# Tuning a minibinder, side chain by side chain

The target was a dinitrogenase iron-molybdenum cofactor biosynthesis domain-containing protein from the TACK group.

Target sequence: MEKRLTRIAVATVRDRGLEDIVSPEFGHSRTFTIIDIENGEVKNVEVLENPARNIAHGRGPIIGKSLADKGVEIVFTSGVGPGASAILEQLGVKIVTTKAGQKVEDVLREYKLVKQV

Starting binder: GLEEVAYVFNIFLGDEEVSRKVAEIFLRAVREKGLDPDDLFTAFHLLLIPYSQGKSEEKKEKAYQKLKEKYPPMEEFLEEFRKILREFYKLSQ

Folding the sequences together gives this model.
Amino acid sequence: MEKRLTRIAVATVRDRGLEDIVSPEFGHSRTFTIIDIENGEVKNVEVLENPARNIAHGRGPIIGKSLADKGVEIVFTSGVGPGASAILEQLGVKIVTTKAGQKVEDVLREYKLVKQV
Amino acid sequence: GLEEVAYVFNIFLGDEEVSRKVAEIFLRAVREKGLDPDDLFTAFHLLLIPYSQGKSEEKKEKAYQKLKEKYPPMEEFLEEFRKILREFYKLSQ
């Protein structure tokens, strides 16, 4: 049986990994928490500082390219503007809307990405 | 300014001279038509992607037509962007 690694991103507010919370913003999130999941288990957690943090305009394309280049398949966020949404979709990155303030680890459980605690 | 905008385009294009040309068109579109900078970045990137992925001429044209329908005030600038992209990616063949 072949194992499949799934890489996801969560728009987050700090550098706390699985203990972090979903950002109220996508384009202006402080970080993106990148999580590798295989067979219902977290295999790696990397916190990426928002690559568009200091850019006044063009945030969506920069974030979209950065996430796509890292092989992210799904981004979890509290919301995303239509421009960023279009970029992510064209790059093959699925968008799932979740609630700001929710813990990253709770998102993983809610969407059944990980086995029960 | 021009250097900041060119930097953003250079992330995708990897060519400083071409990126500066695109940035000049971008800034003119904002100044002359008052177009939204984020919409312009989005439109350019959506136009760029099929070129960067080596898609067929049909898919490149489809992307262009879709953008003209979505952003009618950008039409003349989308054509300028497309001309640059055609030339740029012709040399990468």

All structures and binding outcomes here were computed, not measured.

## Step 1: p.Ile11Tyr and p.Phe12Asp

In the binder's first helix, Ile11 and Phe12 rested against target Ile62 and Lys65, with Phe12 also reaching Pro61. Together, p.Ile11Tyr and p.Phe12Asp made predicted binding weaker, so the starting design remained the current lead. No reliable pose emerged. Added polarity may have spoiled a greasy contact, though neither substitution could be blamed alone.

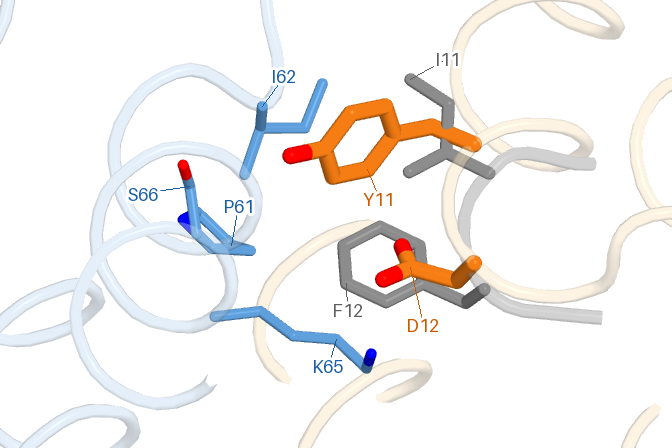
Substitutions p.Ile11Tyr and p.Phe12Asp near target Pro61, Ile62 and Lys65, with old side chains gray, new ones orange and target residues blue. In every panel, a dashed line is a polar contact in that particular model; the discussion ignores those that don't recur across predictions.

## Step 2: p.Leu46Thr

Leu46, in the binder's third helix, lay against Ala86, Ile87 and Gln90 on a target helix. The p.Leu46Thr variant's predicted engagement with the target faded, and it was dropped. Its placement was uncertain, but the shorter, more polar threonine probably covered this patch less well.

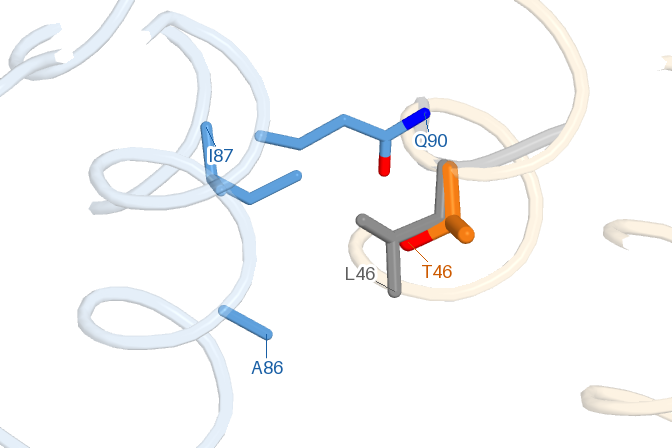
The p.Leu46Thr variant laid onto the earlier pose, beside target Ala86, Ile87 and Gln90.

## Step 3: p.His45Leu and p.Leu46Ile

Binder His45 touched target Pro61, while its neighbor Leu46 met target Ala86, Ile87 and Gln90. The variant carrying p.His45Leu and p.Leu46Ile was expected to bind less strongly and was set aside. It could not be positioned reliably. Losing histidine's ring, moving leucine's branch point, or both may have disturbed the fit.

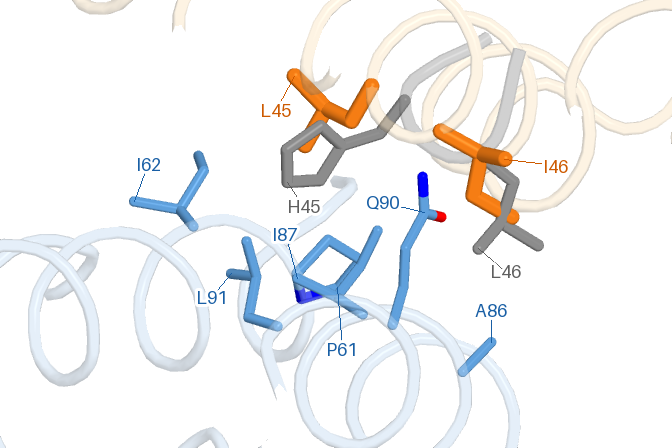
Substitutions p.His45Leu and p.Leu46Ile with target Pro61, Ala86, Ile87 and Gln90.

## Step 4: p.Pro37Thr

Pro37, in the binder's third helix, leaned on His57 in a target loop. Following p.Pro37Thr, the modelled complex showed impaired binding, so proline stayed. The new contacts were unclear, but a hydroxyl group may be a poorer partner for the histidine ring's face than plain hydrocarbon.

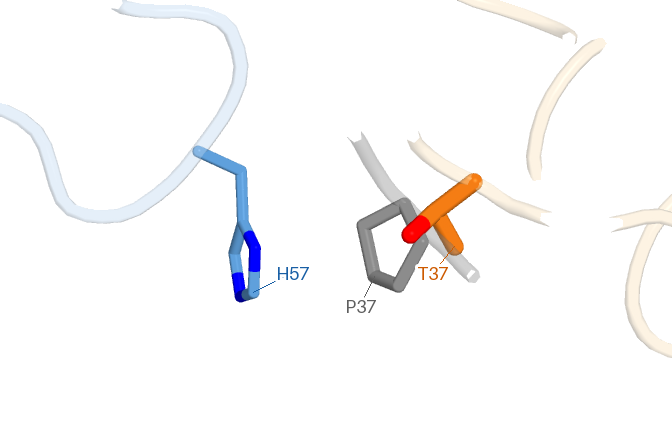
Substitution p.Pro37Thr beside target His57.

## Step 5: p.Ala6Val and p.Asp38Glu

Binder Ala6, in the first helix, had no lasting target contact. Asp38, in the third, lay against target His57 and hydrogen-bonded to it and to the Gly58 backbone. Combining p.Ala6Val and p.Asp38Glu made computed binding weaker, and neither was kept. There was no dependable pose. Glutamate's extra length could have misaligned the hydrogen bonds, although the valine may also have mattered.

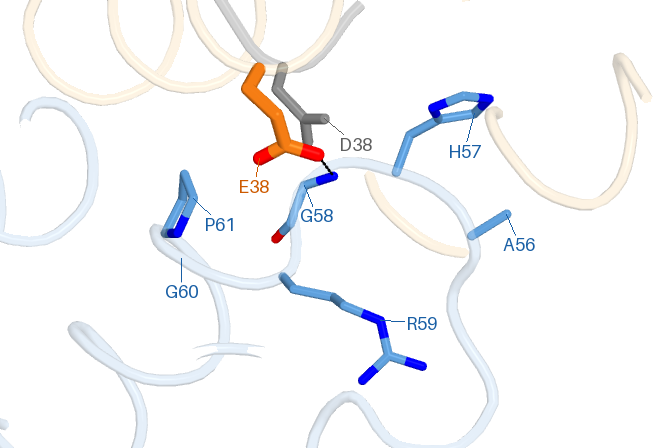
Substitution p.Asp38Glu by the target stretch from Ala56 to Pro61.

## Step 6: p.Asp38Asn

This substitution changed only binder Asp38, the hydrogen-bond partner of target His57 and Gly58. The p.Asp38Asn variant's engagement was predicted to fade, leaving the current lead in place. Its bound arrangement was unresolved. Asparagine has nearly aspartate's size, which suggested that the negative charge or the paired acceptor oxygens mattered.

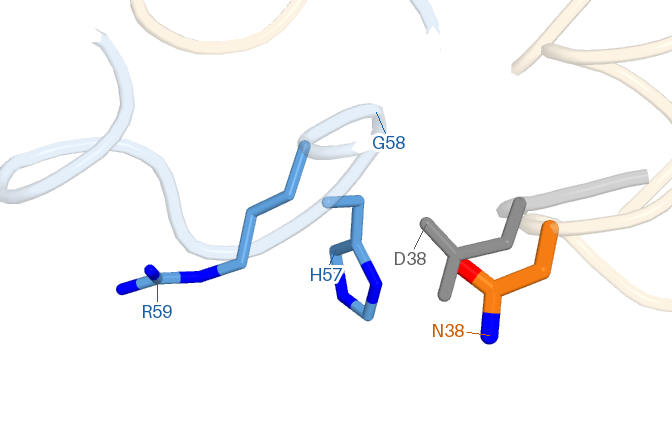
Substitution p.Asp38Asn with target His57, Gly58 and Arg59.

## Step 7: p.Leu46Lys

Lysine replaced binder Leu46, which had covered target Ala86, Ile87 and Gln90. The p.Leu46Lys variant was expected to bind far less strongly and was discarded. No trustworthy pose was found. Pressing a charge onto this largely nonpolar patch would probably strip away its water with little in return.

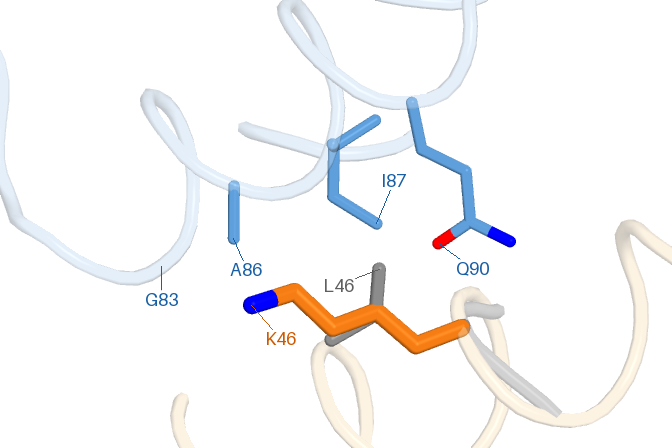
The p.Leu46Lys variant laid onto the earlier pose, near target Gly83, Ala86, Ile87 and Gln90.

## Step 8: p.His45Val

Binder His45, which rested on target Pro61, became a smaller, nonpolar valine. Following p.His45Val, the complex showed roughly unchanged predicted binding, and histidine was retained. Valine touched target Pro61 and also Ile87. A compact hydrophobic group could apparently stand in for the ring, though the added contact brought no clear benefit.

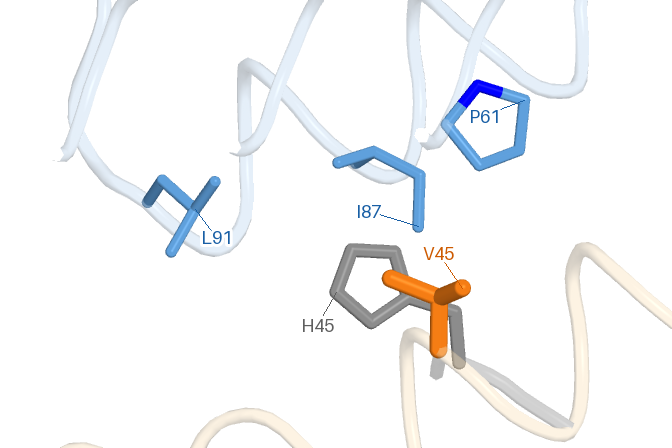
Substitution p.His45Val with target Pro61, Ile87 and Leu91.

## Step 9: p.Thr42Tyr

Thr42, in the binder's third helix, sat against target Gly83. The p.Thr42Tyr substitution made predicted binding weaker and was not adopted. Tyrosine's contacts could not be established. Glycine lets a neighboring helix approach closely, so there may have been too little room for an aromatic ring.

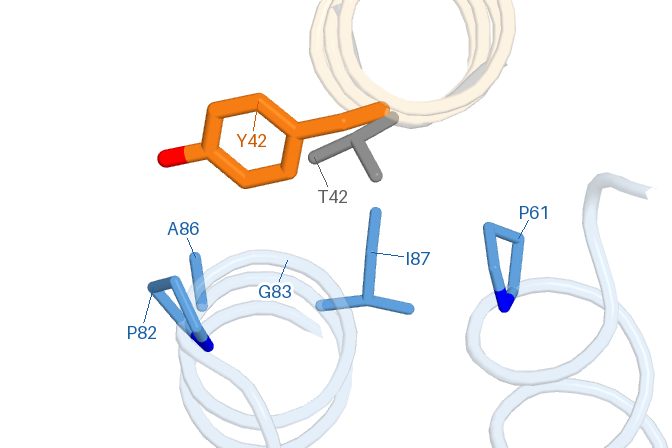
Substitution p.Thr42Tyr near target Pro82, Gly83, Ala86 and Ile87.

## Step 10: p.His45Glu

Glutamate took the place of binder His45, opposite target Pro61. The p.His45Glu variant's computed engagement faded, and the current lead stood. The variant lacked a convincing pose. Since valine had been tolerated, the likelier trouble was a negative charge in nonpolar surroundings rather than the missing ring.

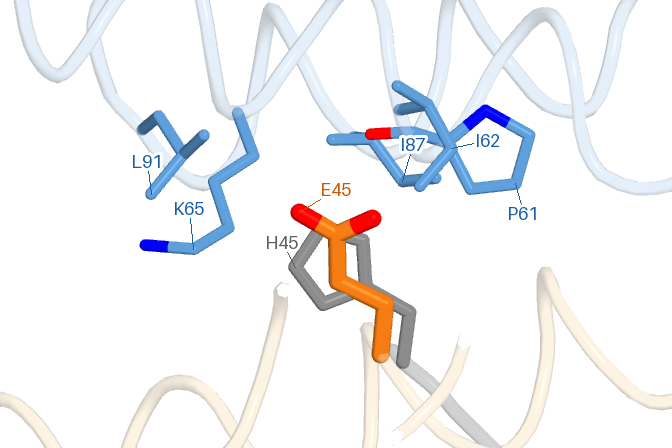
Substitution p.His45Glu among target Pro61, Ile62, Lys65, Ile87 and Leu91.

## Step 11: p.Ile49Glu

Farther along the binder's third helix, Ile49 contacted target Gln90 and Leu91. The p.Ile49Glu variant was predicted to bind less strongly, so isoleucine stayed. Where the glutamate would sit was uncertain, but a carboxylate seemed a poor replacement for hydrocarbon beside the target's leucine.

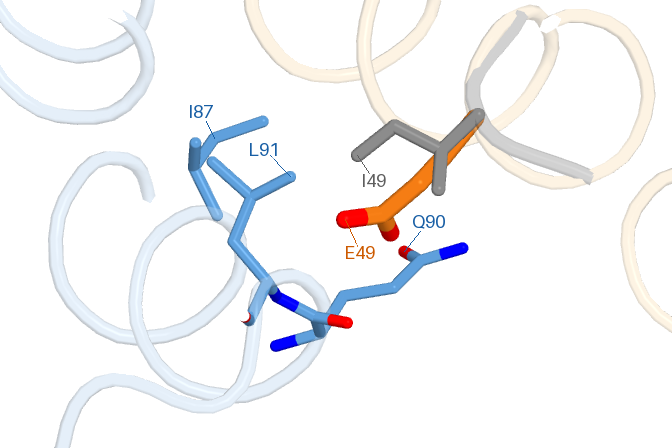
The p.Ile49Glu variant laid onto the earlier pose, by target Ile87, Gln90 and Leu91.

## Step 12: p.Pro37Ile

Binder Pro37, lying against target His57, became isoleucine. Following p.Pro37Ile, the complex showed greatly improved predicted binding, and this variant became the current lead.

Ile37 still touched target His57, but contacts shifted elsewhere. Binder Phe12 reached target Leu91, binder Pro50 met target Gln90, and binder Gln53 hydrogen-bonded to that glutamine's backbone. Binder Val8 lost target Ile55. The larger hydrophobic side chain may have reseated the helix favorably. Removing proline was unlikely to be the whole explanation, since threonine had done that too.

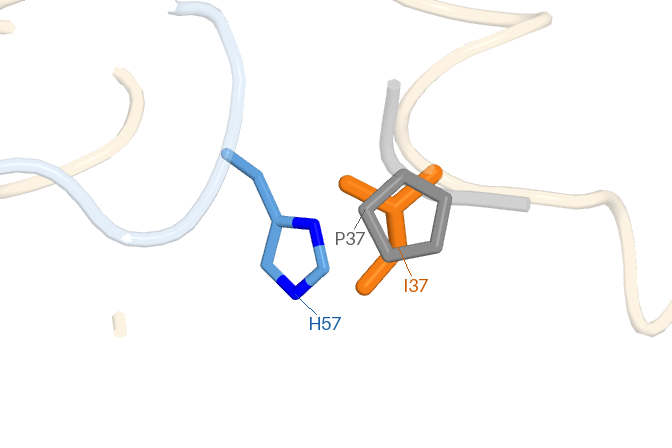
Substitution p.Pro37Ile beside target His57.

## Step 13: p.Phe12Asp

Binder Phe12 now spanned target Pro61, Lys65 and Leu91. On its own, p.Phe12Asp made modelled binding much weaker and was rejected. Aspartate only grazed target Ile62 and Lys65, and among other shifts, binder Pro50 lost target Gln90. The nearby lysine's opposite charge apparently could not compensate for losing a ring that bridged two target helices.

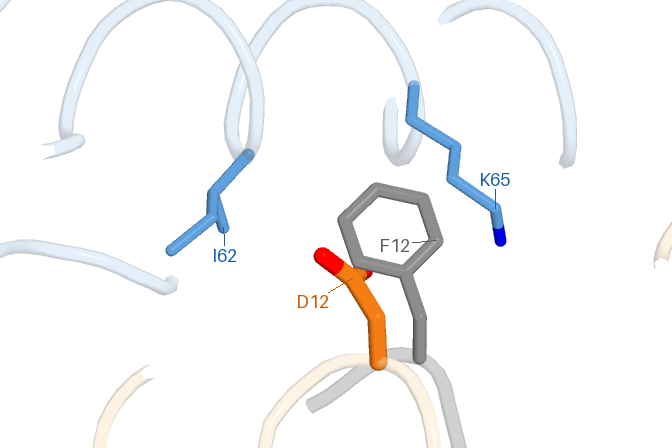
Substitution p.Phe12Asp near target Ile62 and Lys65, with the old binder laid onto the new pose.

## Step 14: p.Ile11Val and p.Phe41Leu

Binder Ile11 touched target Lys65, while Phe41, in the binder's third helix, lay over target His57 and Gly58. With p.Ile11Val and p.Phe41Leu, predicted engagement intensified, and both joined p.Pro37Ile in the current lead.

Val11 contacted target Ile62 and Lys65, Leu41 kept only target His57, and binder Thr42 and Ile49 each gained target Ile87. Smaller side chains may have let the helices settle closer, but the two substitutions' contributions could not be separated.

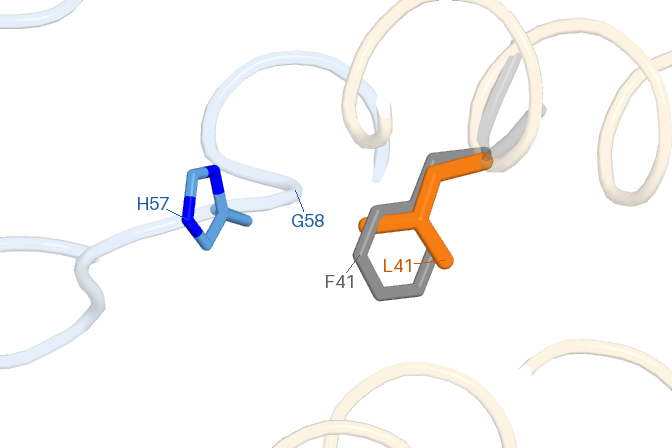
Substitution p.Phe41Leu with target His57 and Gly58.

## Step 15: p.Phe12Tyr and p.Ala29Gly

Binder Phe12 met target Pro61, Lys65 and Leu91, whereas Ala29, in the binder's second helix, had no persistent target contact. The variant with p.Phe12Tyr and p.Ala29Gly was expected to bind about as strongly and was not carried forward.

Tyr12 kept target Pro61 and Lys65 and hydrogen-bonded to the proline's backbone, but lost Leu91. Binder Gly29 stayed off the interface. Among other changes, binder Asp38 lost its hydrogen bond to target Gly58, so gains and losses may have cancelled.

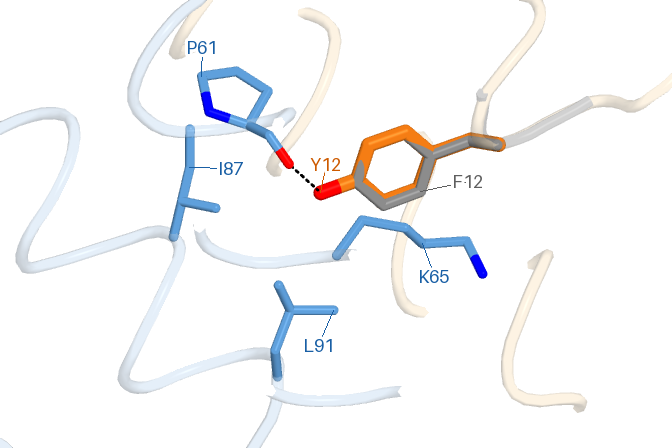
Substitution p.Phe12Tyr among target Pro61, Lys65, Ile87 and Leu91.

## Step 16: p.His45Tyr and p.Leu46Val

Binder His45 touched target Pro61, and binder Leu46 covered target Ala86, Ile87 and Gln90, with a backbone hydrogen bond to the last. Following p.His45Tyr and p.Leu46Val, the modelled complex showed severely impaired binding, and the pair was dropped. No credible pose resulted. Crowding at position 45, lost reach at 46, or both could have been responsible.

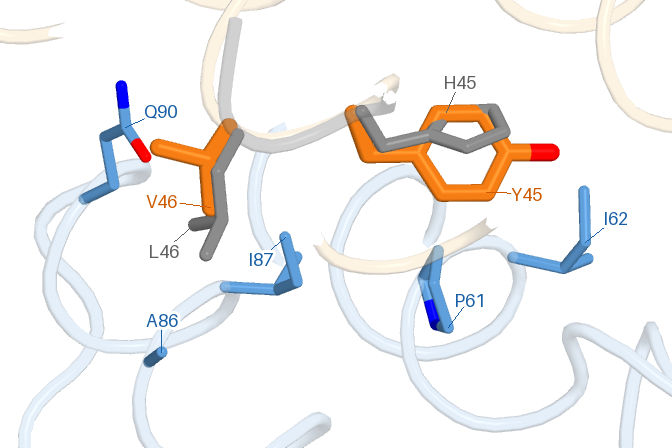
Substitutions p.His45Tyr and p.Leu46Val near target Pro61, Ala86, Ile87 and Gln90.

## Step 17: p.Phe26Val

Phe26, in the binder's second helix, made no consistent contact with the target. The p.Phe26Val substitution made predicted binding stronger and entered the current lead. Valine had no steady target partner either, and binder Thr42 lost target Ile87. The contacts did not explain the gain, though altered packing within the binder was one possibility.

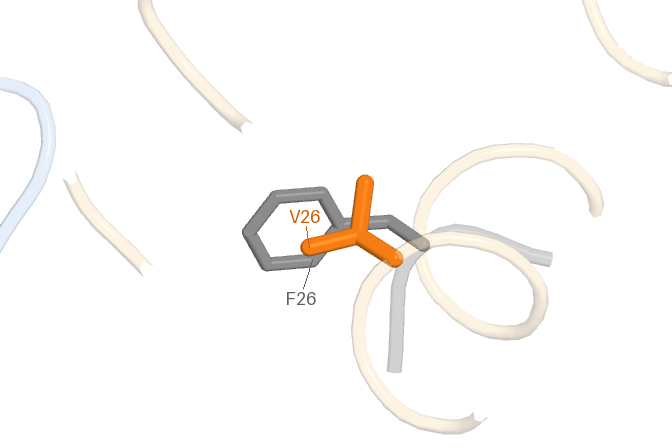
Substitution p.Phe26Val, with no target residue close enough to draw.

## Step 18: p.His45Tyr

Binder His45, still against target Pro61, became tyrosine, this time alone. The p.His45Tyr variant was predicted to bind far less strongly and was not kept. Tyr45 touched target Pro61 and Ile87, and binder Phe12 gained target Ile62. However, binder Tyr7 lost target Ile62, and binder Val8 lost target Gly58 and Pro61. The bigger ring may have levered part of the first helix away.

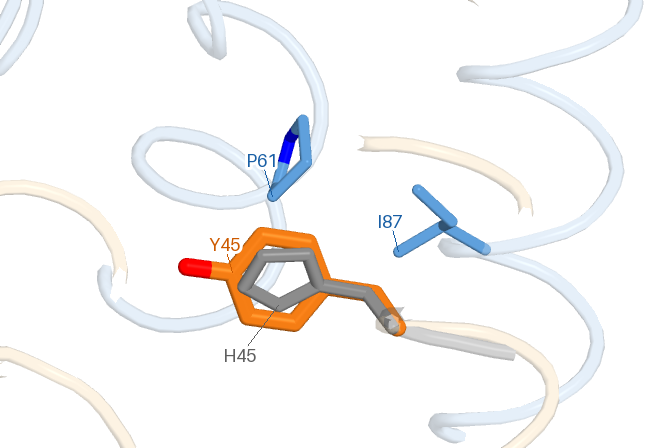
Substitution p.His45Tyr with target Pro61 and Ile87.

## Step 19: p.Ile49Thr

Binder Ile49 nestled against target Ile87, Gln90 and Leu91. The p.Ile49Thr variant was expected to bind much less strongly, leaving the current lead unchanged. Threonine touched and hydrogen-bonded to target Gln90 but lost Ile87 and Leu91. The new polar bond apparently fell well short of replacing that hydrophobic packing.

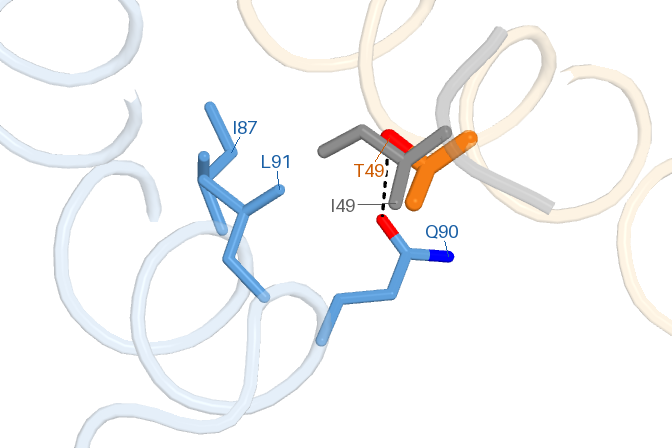
Substitution p.Ile49Thr beside target Ile87, Gln90 and Leu91.

## The final design

The best design came from step 17 and carried p.Ile11Val, p.Phe26Val, p.Pro37Ile and p.Phe41Leu. Its predicted binding was far better than the starting design's, and its interface was modelled with confidence.

Final binder: GLEEVAYVFNVFLGDEEVSRKVAEIVLRAVREKGLDIDDLLTAFHLLLIPYSQGKSEEKKEKAYQKLKEKYPPMEEFLEEFRKILREFYKLSQ

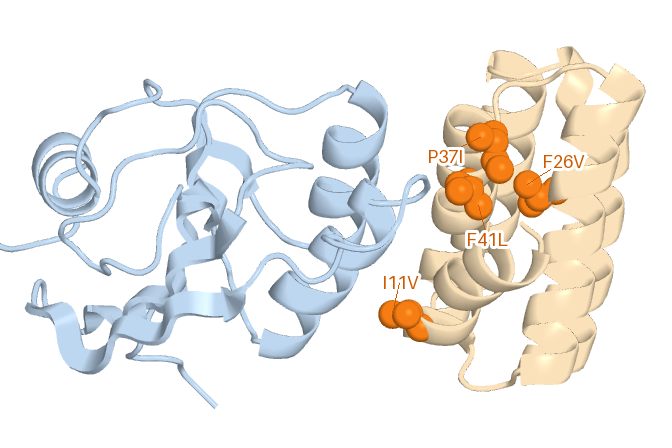
The whole final complex, with the target pale blue, the binder pale orange and side chains that differ from the start shown as orange spheres.

## What this target wants

At the target's His57 and Gly58 loop, the predictions favored hydrophobic packing beside a precise polar anchor. That meant isoleucine at binder position 37, rather than proline or threonine, and aspartate at 38, where even asparagine fell short.

Along the target helix bearing Ala86, Ile87, Gln90 and Leu91, they favored nonpolar side chains with enough reach: binder Leu46 and Ile49. Threonine or a charged residue fared worse at both. Binder positions 42 and 45 seemed short of space, suiting threonine at 42 and histidine or valine at 45. Tyrosine was disfavored at either, as was glutamate at 45.

Over target Pro61, Ile62 and Lys65, the favored design laid binder Tyr7, Val8, Val11 and Phe12, with position 12 appearing to need an aromatic ring rather than a short acid. Binder Val11 and Leu41 helped as a pair, and Val26 helped from outside the interface. Overall, the predictions favored keeping nonpolar patches snugly covered over trading that cover for a charge or a hydrogen bond.